# Mutating a minibinder against a bacterial phasin

The target was a bacterial phasin protein.

Target sequence: METAKLAKQTLAFQKTMFDNSYNAMLMVQDQSEKVLNSYLDQLPWVTEESKSSLKSSIDMAKQARDDFKKAVEDGFAKFEELIEEK

Starting binder: DRKRRITKALREFIKELRKVVEELERAVREELDEVAREAAKAEKKDDSGSSGKPGPVKMIAALFPIRQRLFLLIFAEAFLPQLRFVLRILS

Predicted complex (target, then binder):
Amino acid sequence: METAKLAKQTLAFQKTMFDNSYNAMLMVQDQSEKVLNSYLDQLPWVTEESKSSLKSSIDMAKQARDDFKKAVEDGFAKFEELIEEK
Amino acid sequence: DRKRRITKALREFIKELRKVVEELERAVREELDEVAREAAKAEKKDDSGSSGKPGPVKMIAALFPIRQRLFLLIFAEAFLPQLRFVLRILS
Repeated sequence: METAKLAKQTLAFQKTMFDNSYNAMLMVQDQSEKVLNSYLDQLPWVTEESKSSLKSSIDMAKQARDDFKKAVEDGFAKFEELIEEK
Repeated sequence: DRKRRITKALREFIKELRKVVEELERAVREELDEVAREAAKAEKKDDSGSSGKPGPVKMIAALFPIRQRLFLLIFAEAFLPQLRFVLRILS
């Protein structure tokens, strides 16, 4: 079995594990956010300004999450490209 | 030669991800420092017995975005060793 074939198989496994684990984290984070928003919506003294500021901060954390996912995807894509080269 | 190119690519992949993890660590640290500064500022304004103290709800809301970043950081820190293990296998 060639080193390239072993590398391809190992890469495919790692990508699958990453995708599954990342999606699980994403689901937990999104559910936690929904719970928080539901709680805050029940508190009439919480201003719209405060909620907007919180949402902005949460969106920045989501952007960091997206950037990390993209860096990983770009790395896998580059790695697959090099494996397909002779 | 092919093995060398493959291991070099994986090493660069790990290097780039480490840079992303370091930036995330800095962001978490900076946000925690900001929360600490705002808390200290509120304490000084409240030394005469007036309002200004962050309540539990306000503190939870301030820390939640940090919690989400920290979750991502822990996930990323767990992922990097897996790639390093692959590098060792292929080297």

All structures and binding effects described here were computed, not measured.

Mutant 1. The binder mutations p.Arg67Ile/p.Phe75Tyr were predicted to be very harmful relative to the starting design, the first incumbent. Ile67 lost arginine's hydrogen bond to target Ser32. Tyr75 kept phenylalanine's packing and added hydrogen bonds to target Ser21 and the Phe18 backbone, but these may not have repaid the cost of burying a hydroxyl.

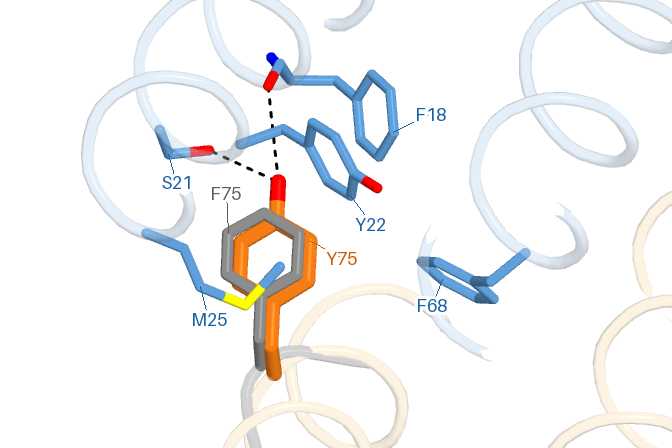
Binder p.Phe75Tyr, with the old side chain gray, the new one orange, and target Phe18, Ser21, Tyr22, Met25 and Phe68 blue. Throughout, dashed lines are the polar contacts of just the one model drawn; the text goes by what most predictions agree on, which may be fewer bonds.

Mutant 2. The prediction for p.Phe13Leu/p.Arg69Leu was also strongly harmful. Leu13 reached target Phe79 but gave up Val72 and Phe76, while Leu69 touched target Ala61 as arginine had. Leucine probably covered this hydrophobic patch less well than a ring, though removing the charge at binder position 69 may also have mattered.

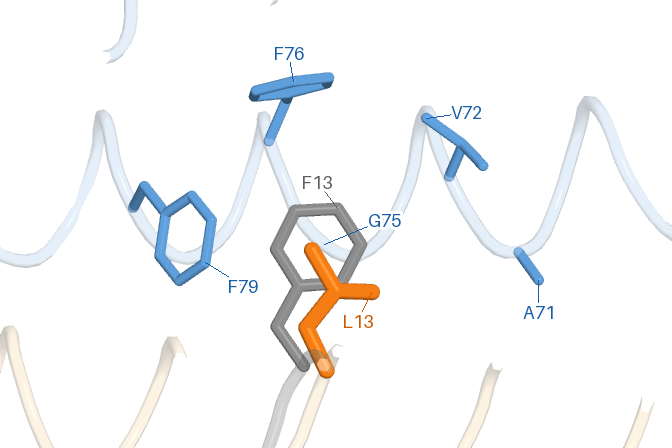
Binder p.Phe13Leu beside target Val72, Gly75, Phe76 and Phe79.

Mutant 3. With p.Phe64Ile/p.Ala76Ser, the predicted harm was severe, and the binder could not be placed reliably. In the incumbent, Phe64 lay against target Ser32, Glu33, Leu36 and Ile58, and Ala76 against target Phe68. Shrinking the first side chain or making the second polar could each have weakened the packing.

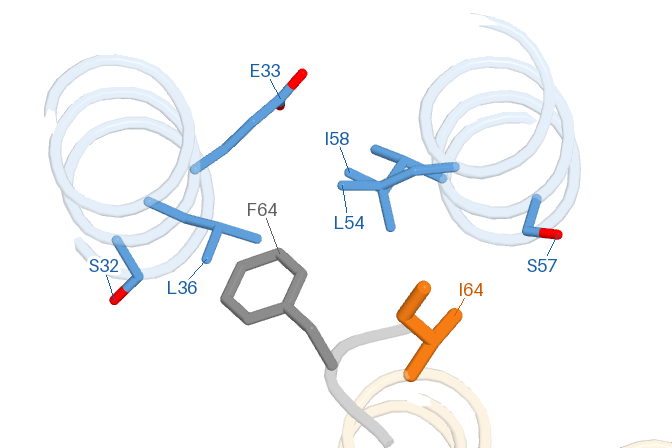
Binder p.Phe64Ile, laid onto the incumbent's pose, with target Ser32, Glu33, Leu36 and Ile58.

Mutant 4. The combination p.Arg5Leu/p.Phe13Tyr/p.Leu72Gln was predicted to be very harmful and gave no trustworthy complex. Binder Arg5 had only grazed target Leu82, but Phe13 had covered a greasy patch and Leu72 had nestled among target Met25, Ala64, Arg65 and Phe68. Both new polar groups plausibly suited their surroundings poorly.

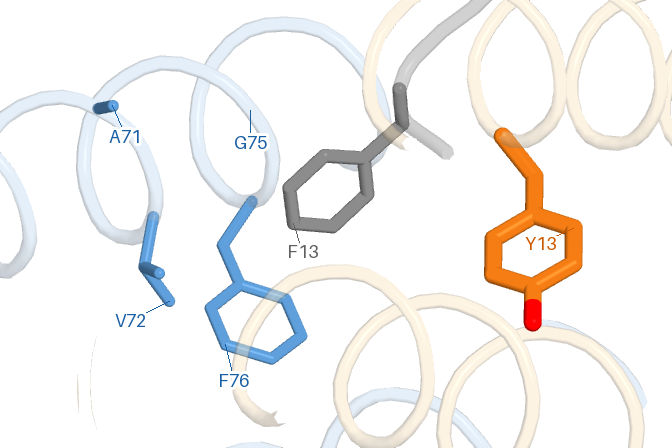
Binder p.Phe13Tyr, laid onto the incumbent's pose, with target Ala71, Val72, Gly75 and Phe76.

Mutant 5. Modelling rated p.Leu17Ile/p.Phe75Trp highly harmful and left the binding arrangement uncertain. Binder Leu17 had contacted target Ala71 and Val72, and isoleucine branches closer to the backbone. Binder Phe75 was already closely surrounded, including by target Phe18 and Met25, so tryptophan may have been too bulky.

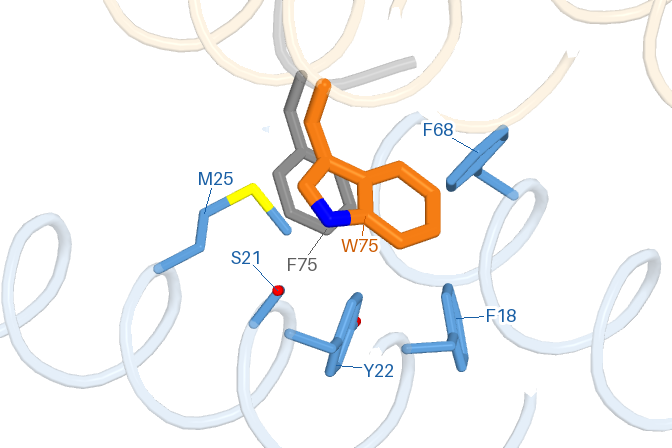
Binder p.Phe75Trp among target Phe18, Ser21, Tyr22, Met25 and Phe68.

Mutant 6. The pair p.Phe13Tyr/p.Gln68Lys was predicted to be very harmful, again without a dependable structure. Binder Gln68 had packed and hydrogen-bonded with target Gln29, an arrangement lysine might not reproduce. Tyr13 had now appeared in two harmful mutants, which made its hydroxyl suspect without isolating its effect.

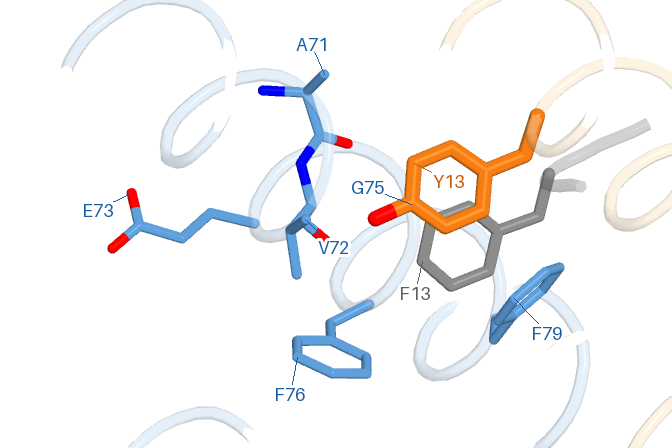
Binder p.Phe13Tyr near target Val72, Gly75, Phe76 and Phe79.

Mutant 7. The pair p.Ile6Met/p.Phe13Trp was predicted to be helpful, and this mutant became the incumbent. Met6 packed against target Phe79, which isoleucine had only brushed. Trp13 kept target Val72, Gly75 and Phe76, added Phe79, and hydrogen-bonded to the Ala71 backbone. Glycine leaves a shallow hollow on a helix, and tryptophan's broad ring plausibly filled it while placing a donor where tyrosine could not. Neither mutation was tested alone.

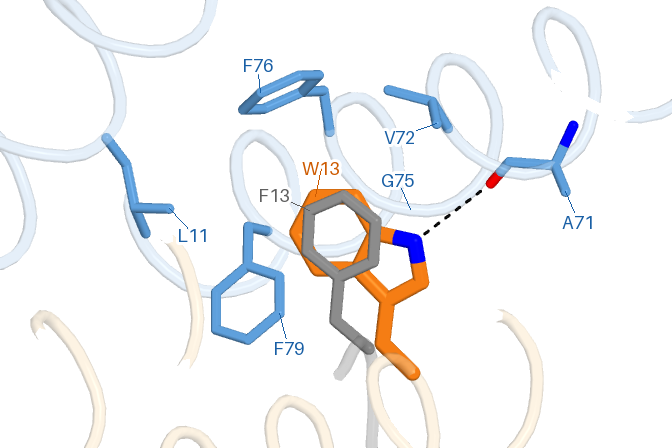
Binder p.Phe13Trp with target Ala71, Val72, Gly75, Phe76 and Phe79.

Mutant 8. Adding p.Ala61Val/p.Phe64Tyr was predicted to be strongly harmful. Val61 packed against target Leu40 and Leu54, where alanine had scarcely reached Leu54, and Tyr64 gained a hydrogen bond to the target's Glu33 backbone. However, binder Arg67 and Gln68 lost hydrogen bonds, and Leu72 lost target Met25. The local gains may have disturbed the fit further along the helix.

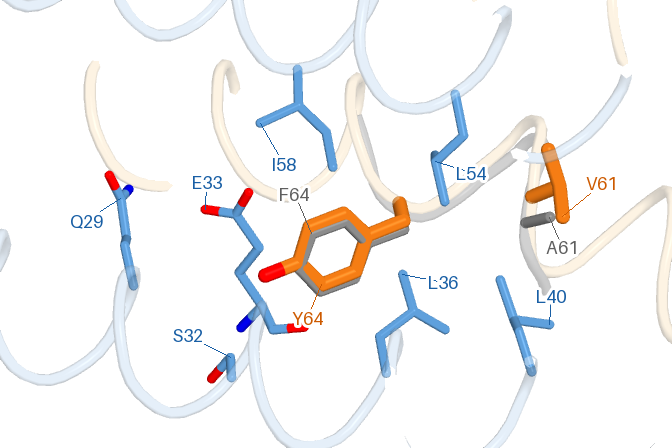
Binder p.Ala61Val/p.Phe64Tyr with target Glu33, Leu36, Leu40, Leu54 and Ile58.

Mutant 9. Modelling rated p.Arg2Lys/p.Val20His/p.Phe75Val helpful, and all three mutations entered the incumbent. Lys2 hydrogen-bonded to the target backbone at Glu85 as well as Ile83. His20 extended valine's contact with target Phe68 to Asp67 and Ala71. Val75 retained only target Phe18 and Met25, so a ring was unnecessary there. It may have relieved crowding, or its companions may have offset a loss.

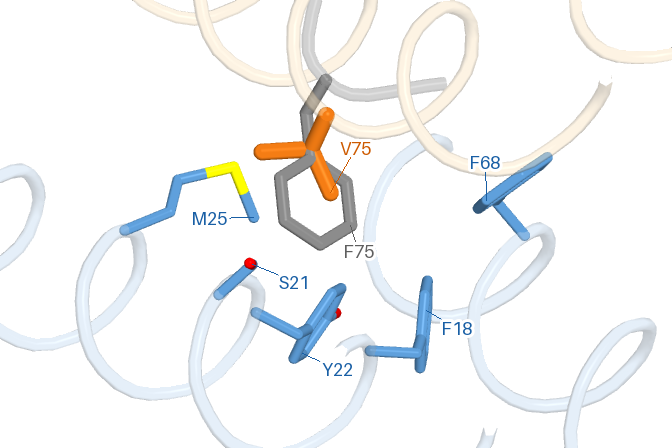
Binder p.Phe75Val with target Phe18, Ser21, Tyr22, Met25 and Phe68.

Mutant 10. The mutations p.Glu16Phe/p.Val57Trp/p.Phe79Leu were predicted to be harmful. Phe16 settled against target Ala71, and Trp57 spread beyond target Tyr39 and Leu43 to Leu40, Trp45, Val46 and Ser50. Binder Leu79, however, lost target Phe76. Extra peripheral packing perhaps could not replace an aromatic contact in the core.

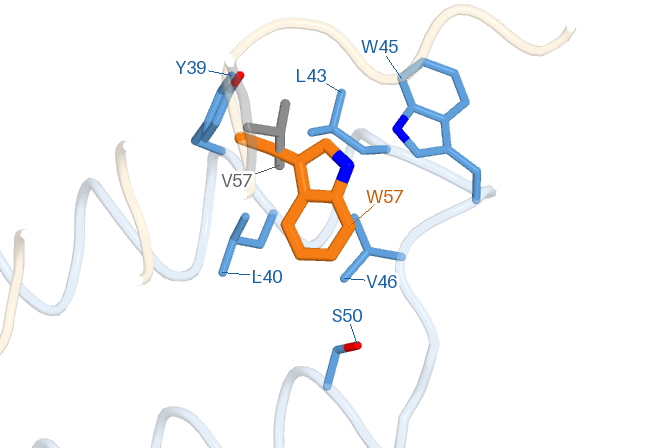
Binder p.Val57Trp beside target Tyr39, Leu40, Leu43, Trp45, Val46 and Ser50.

Mutant 11. For p.Leu17Phe/p.Gln82Arg, the computed effect was very harmful. Arg82 added a hydrogen bond to target Gln14 and reached Met17. But binder Phe17 lost target Ala71, Trp13 lost its bond to that residue, and His20 left target Asp67, suggesting that the larger ring displaced its neighbours.

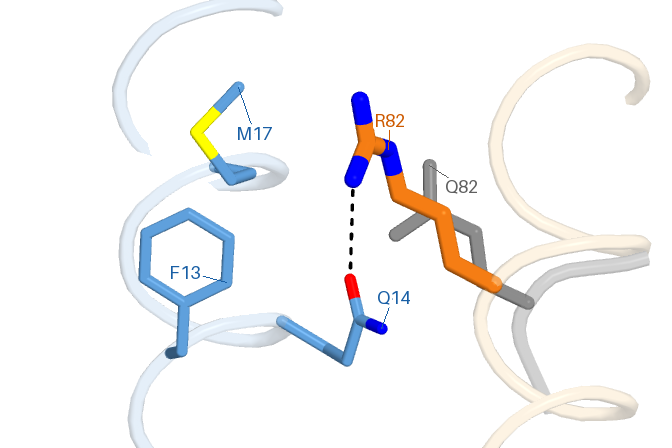
Binder p.Gln82Arg near target Phe13, Gln14 and Met17.

Mutant 12. Substantial harm was predicted for p.Lys2Arg/p.Leu10Gln/p.Ala76Lys. Arg2 exchanged hydrogen bonds to the target backbone for contact with target Lys86, Gln10 remained marginal, and Lys76 lost alanine's contact with target Phe68. The binder shifted, and its Phe64 left target Leu36 and Ile58. A long, charged side chain probably fitted poorly in alanine's place.

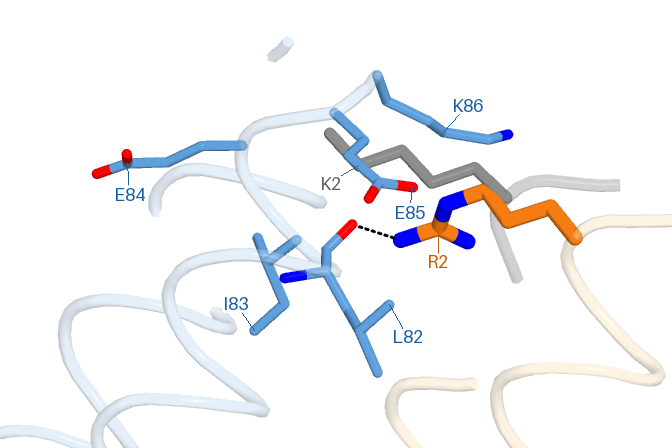
Binder p.Lys2Arg beside target Ile83, Glu85 and Lys86.

Mutant 13. Together, p.Arg67Ser/p.Ile89Arg were predicted to be harmless but no help, so the incumbent stayed. Ser67 lost the hydrogen bond to target Ser32, and Arg89 gave up packing against target Leu6, Ala7 and Thr10. These contacts appeared dispensable, although new packing of binder Gln68 against target Ile58 and Ala61 may have compensated.

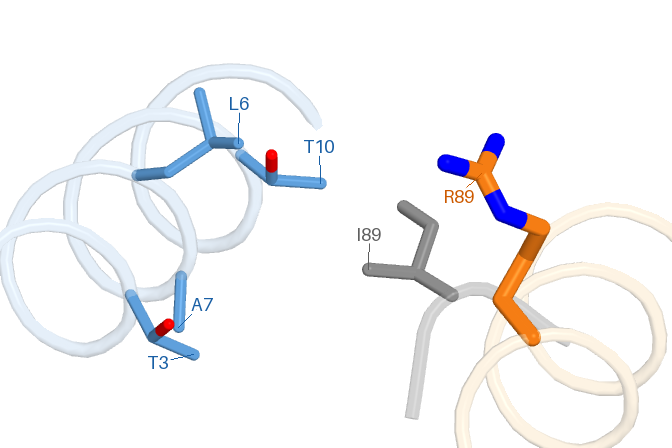
Binder p.Ile89Arg with target Thr3, Leu6, Ala7 and Thr10.

Mutant 14. The set p.Pro65Ala/p.Arg67Val/p.Phe79Met was predicted to be very harmful. Ala65 lost proline's contacts with target Leu54 and Ser57, Val67 made no lasting contact, and Met79 lost target Phe18. Since mutant 13 had tolerated losing Arg67, the missing packing was the likelier cause.

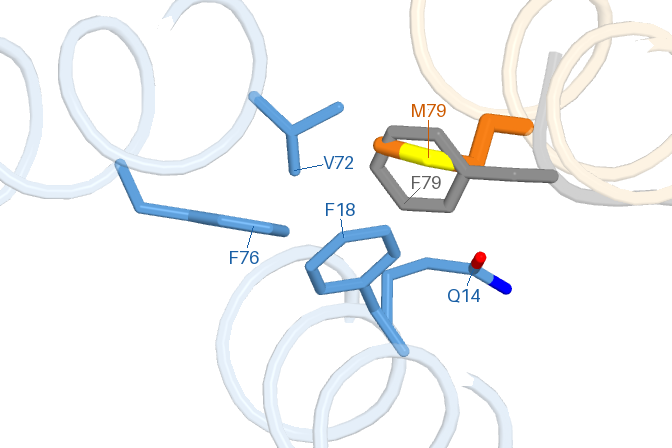
Binder p.Phe79Met among target Gln14, Phe18, Val72 and Phe76.

Mutant 15. Introducing p.Leu17Asn/p.Gln82Asn was expected to do great harm. Asn82 still hydrogen-bonded to target Gln14, but Asn17 hardly reached the surface of target Phe68, Ala71 and Val72 that leucine had covered. Binder Trp13 and His20 also lost contacts. Asparagine was probably too short and polar for this patch.

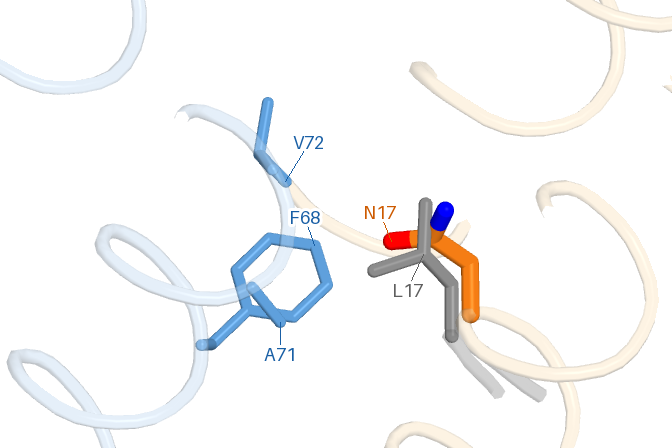
Binder p.Leu17Asn facing target Phe68, Ala71 and Val72.

Mutant 16. The prediction for p.Ala76Tyr/p.Phe79Tyr/p.Ile89Met was severely harmful, with no reliable placement of the binder. Its Ala76 had faced target Phe68, and its Phe79 had met target Phe18, Val72 and Phe76. Added bulk and hydroxyls in this aromatic cluster seemed likelier causes than the change at the more tolerant position 89.

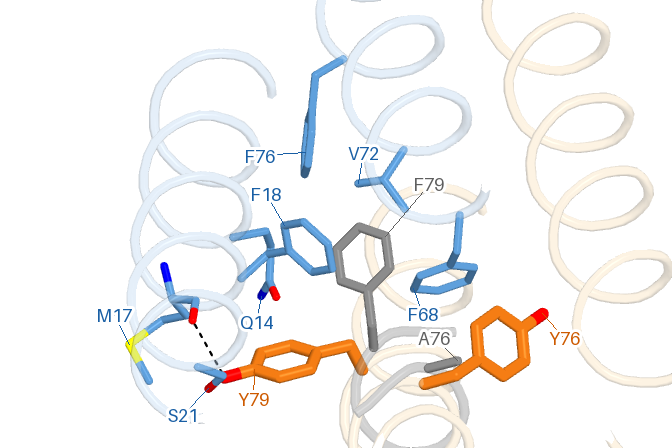
Binder p.Ala76Tyr/p.Phe79Tyr with target Phe18, Phe68, Val72 and Phe76.

Mutant 17. Repeated on the current incumbent, p.Ala61Val/p.Phe64Tyr was predicted to be neutral and was not kept. Val61 again reached target Leu40 and Leu54, while Tyr64 bonded to the target backbone at both Gln29 and Glu33. Unlike in mutant 8, binder Arg67 and Leu72 held their contacts, suggesting that the intervening mutations helped accommodate the pair.

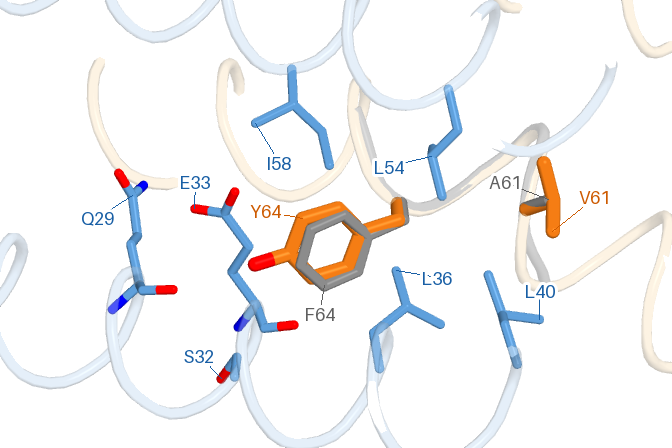
Binder p.Ala61Val/p.Phe64Tyr with target Gln29, Glu33, Leu40 and Leu54.

The best design was mutant 9, which carried p.Arg2Lys/p.Ile6Met/p.Phe13Trp/p.Val20His/p.Phe75Val and was predicted to bind far better than the start.

Final binder: DKKRRMTKALREWIKELRKHVEELERAVREELDEVAREAAKAEKKDDSGSSGKPGPVKMIAALFPIRQRLFLLIVAEAFLPQLRFVLRILS

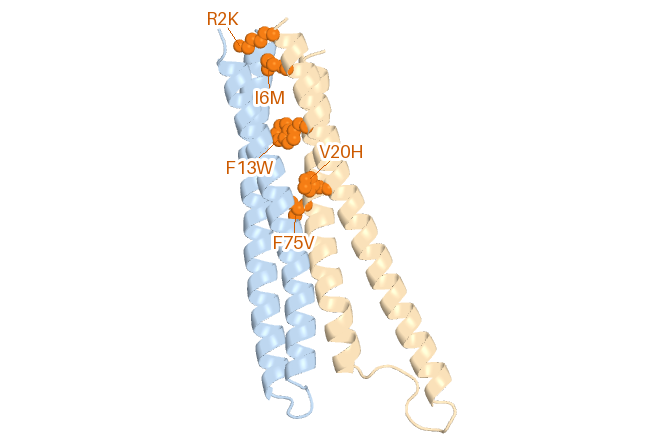
The final complex, with the target pale blue, the binder pale orange and the side chains that differ from the start as orange spheres.

Because mutations came in groups, preferences at single positions remained inferences. On the binder's first helix, the predictions favored Trp13 over target Gly75 and a medium-sized Leu17 against target Phe68, Ala71 and Val72, supported by Lys2, Met6 and His20. On the second, they favored aromatic Phe64 and Phe79, nonpolar Pro65 and Leu72, and compact Val75 and Ala76, with some latitude at positions 67 and 89. They disfavored polar replacements at binder positions 17, 72 and 76, leucine or tyrosine at 13, larger side chains at 17, 75 and 76, and giving up phenylalanine at 79.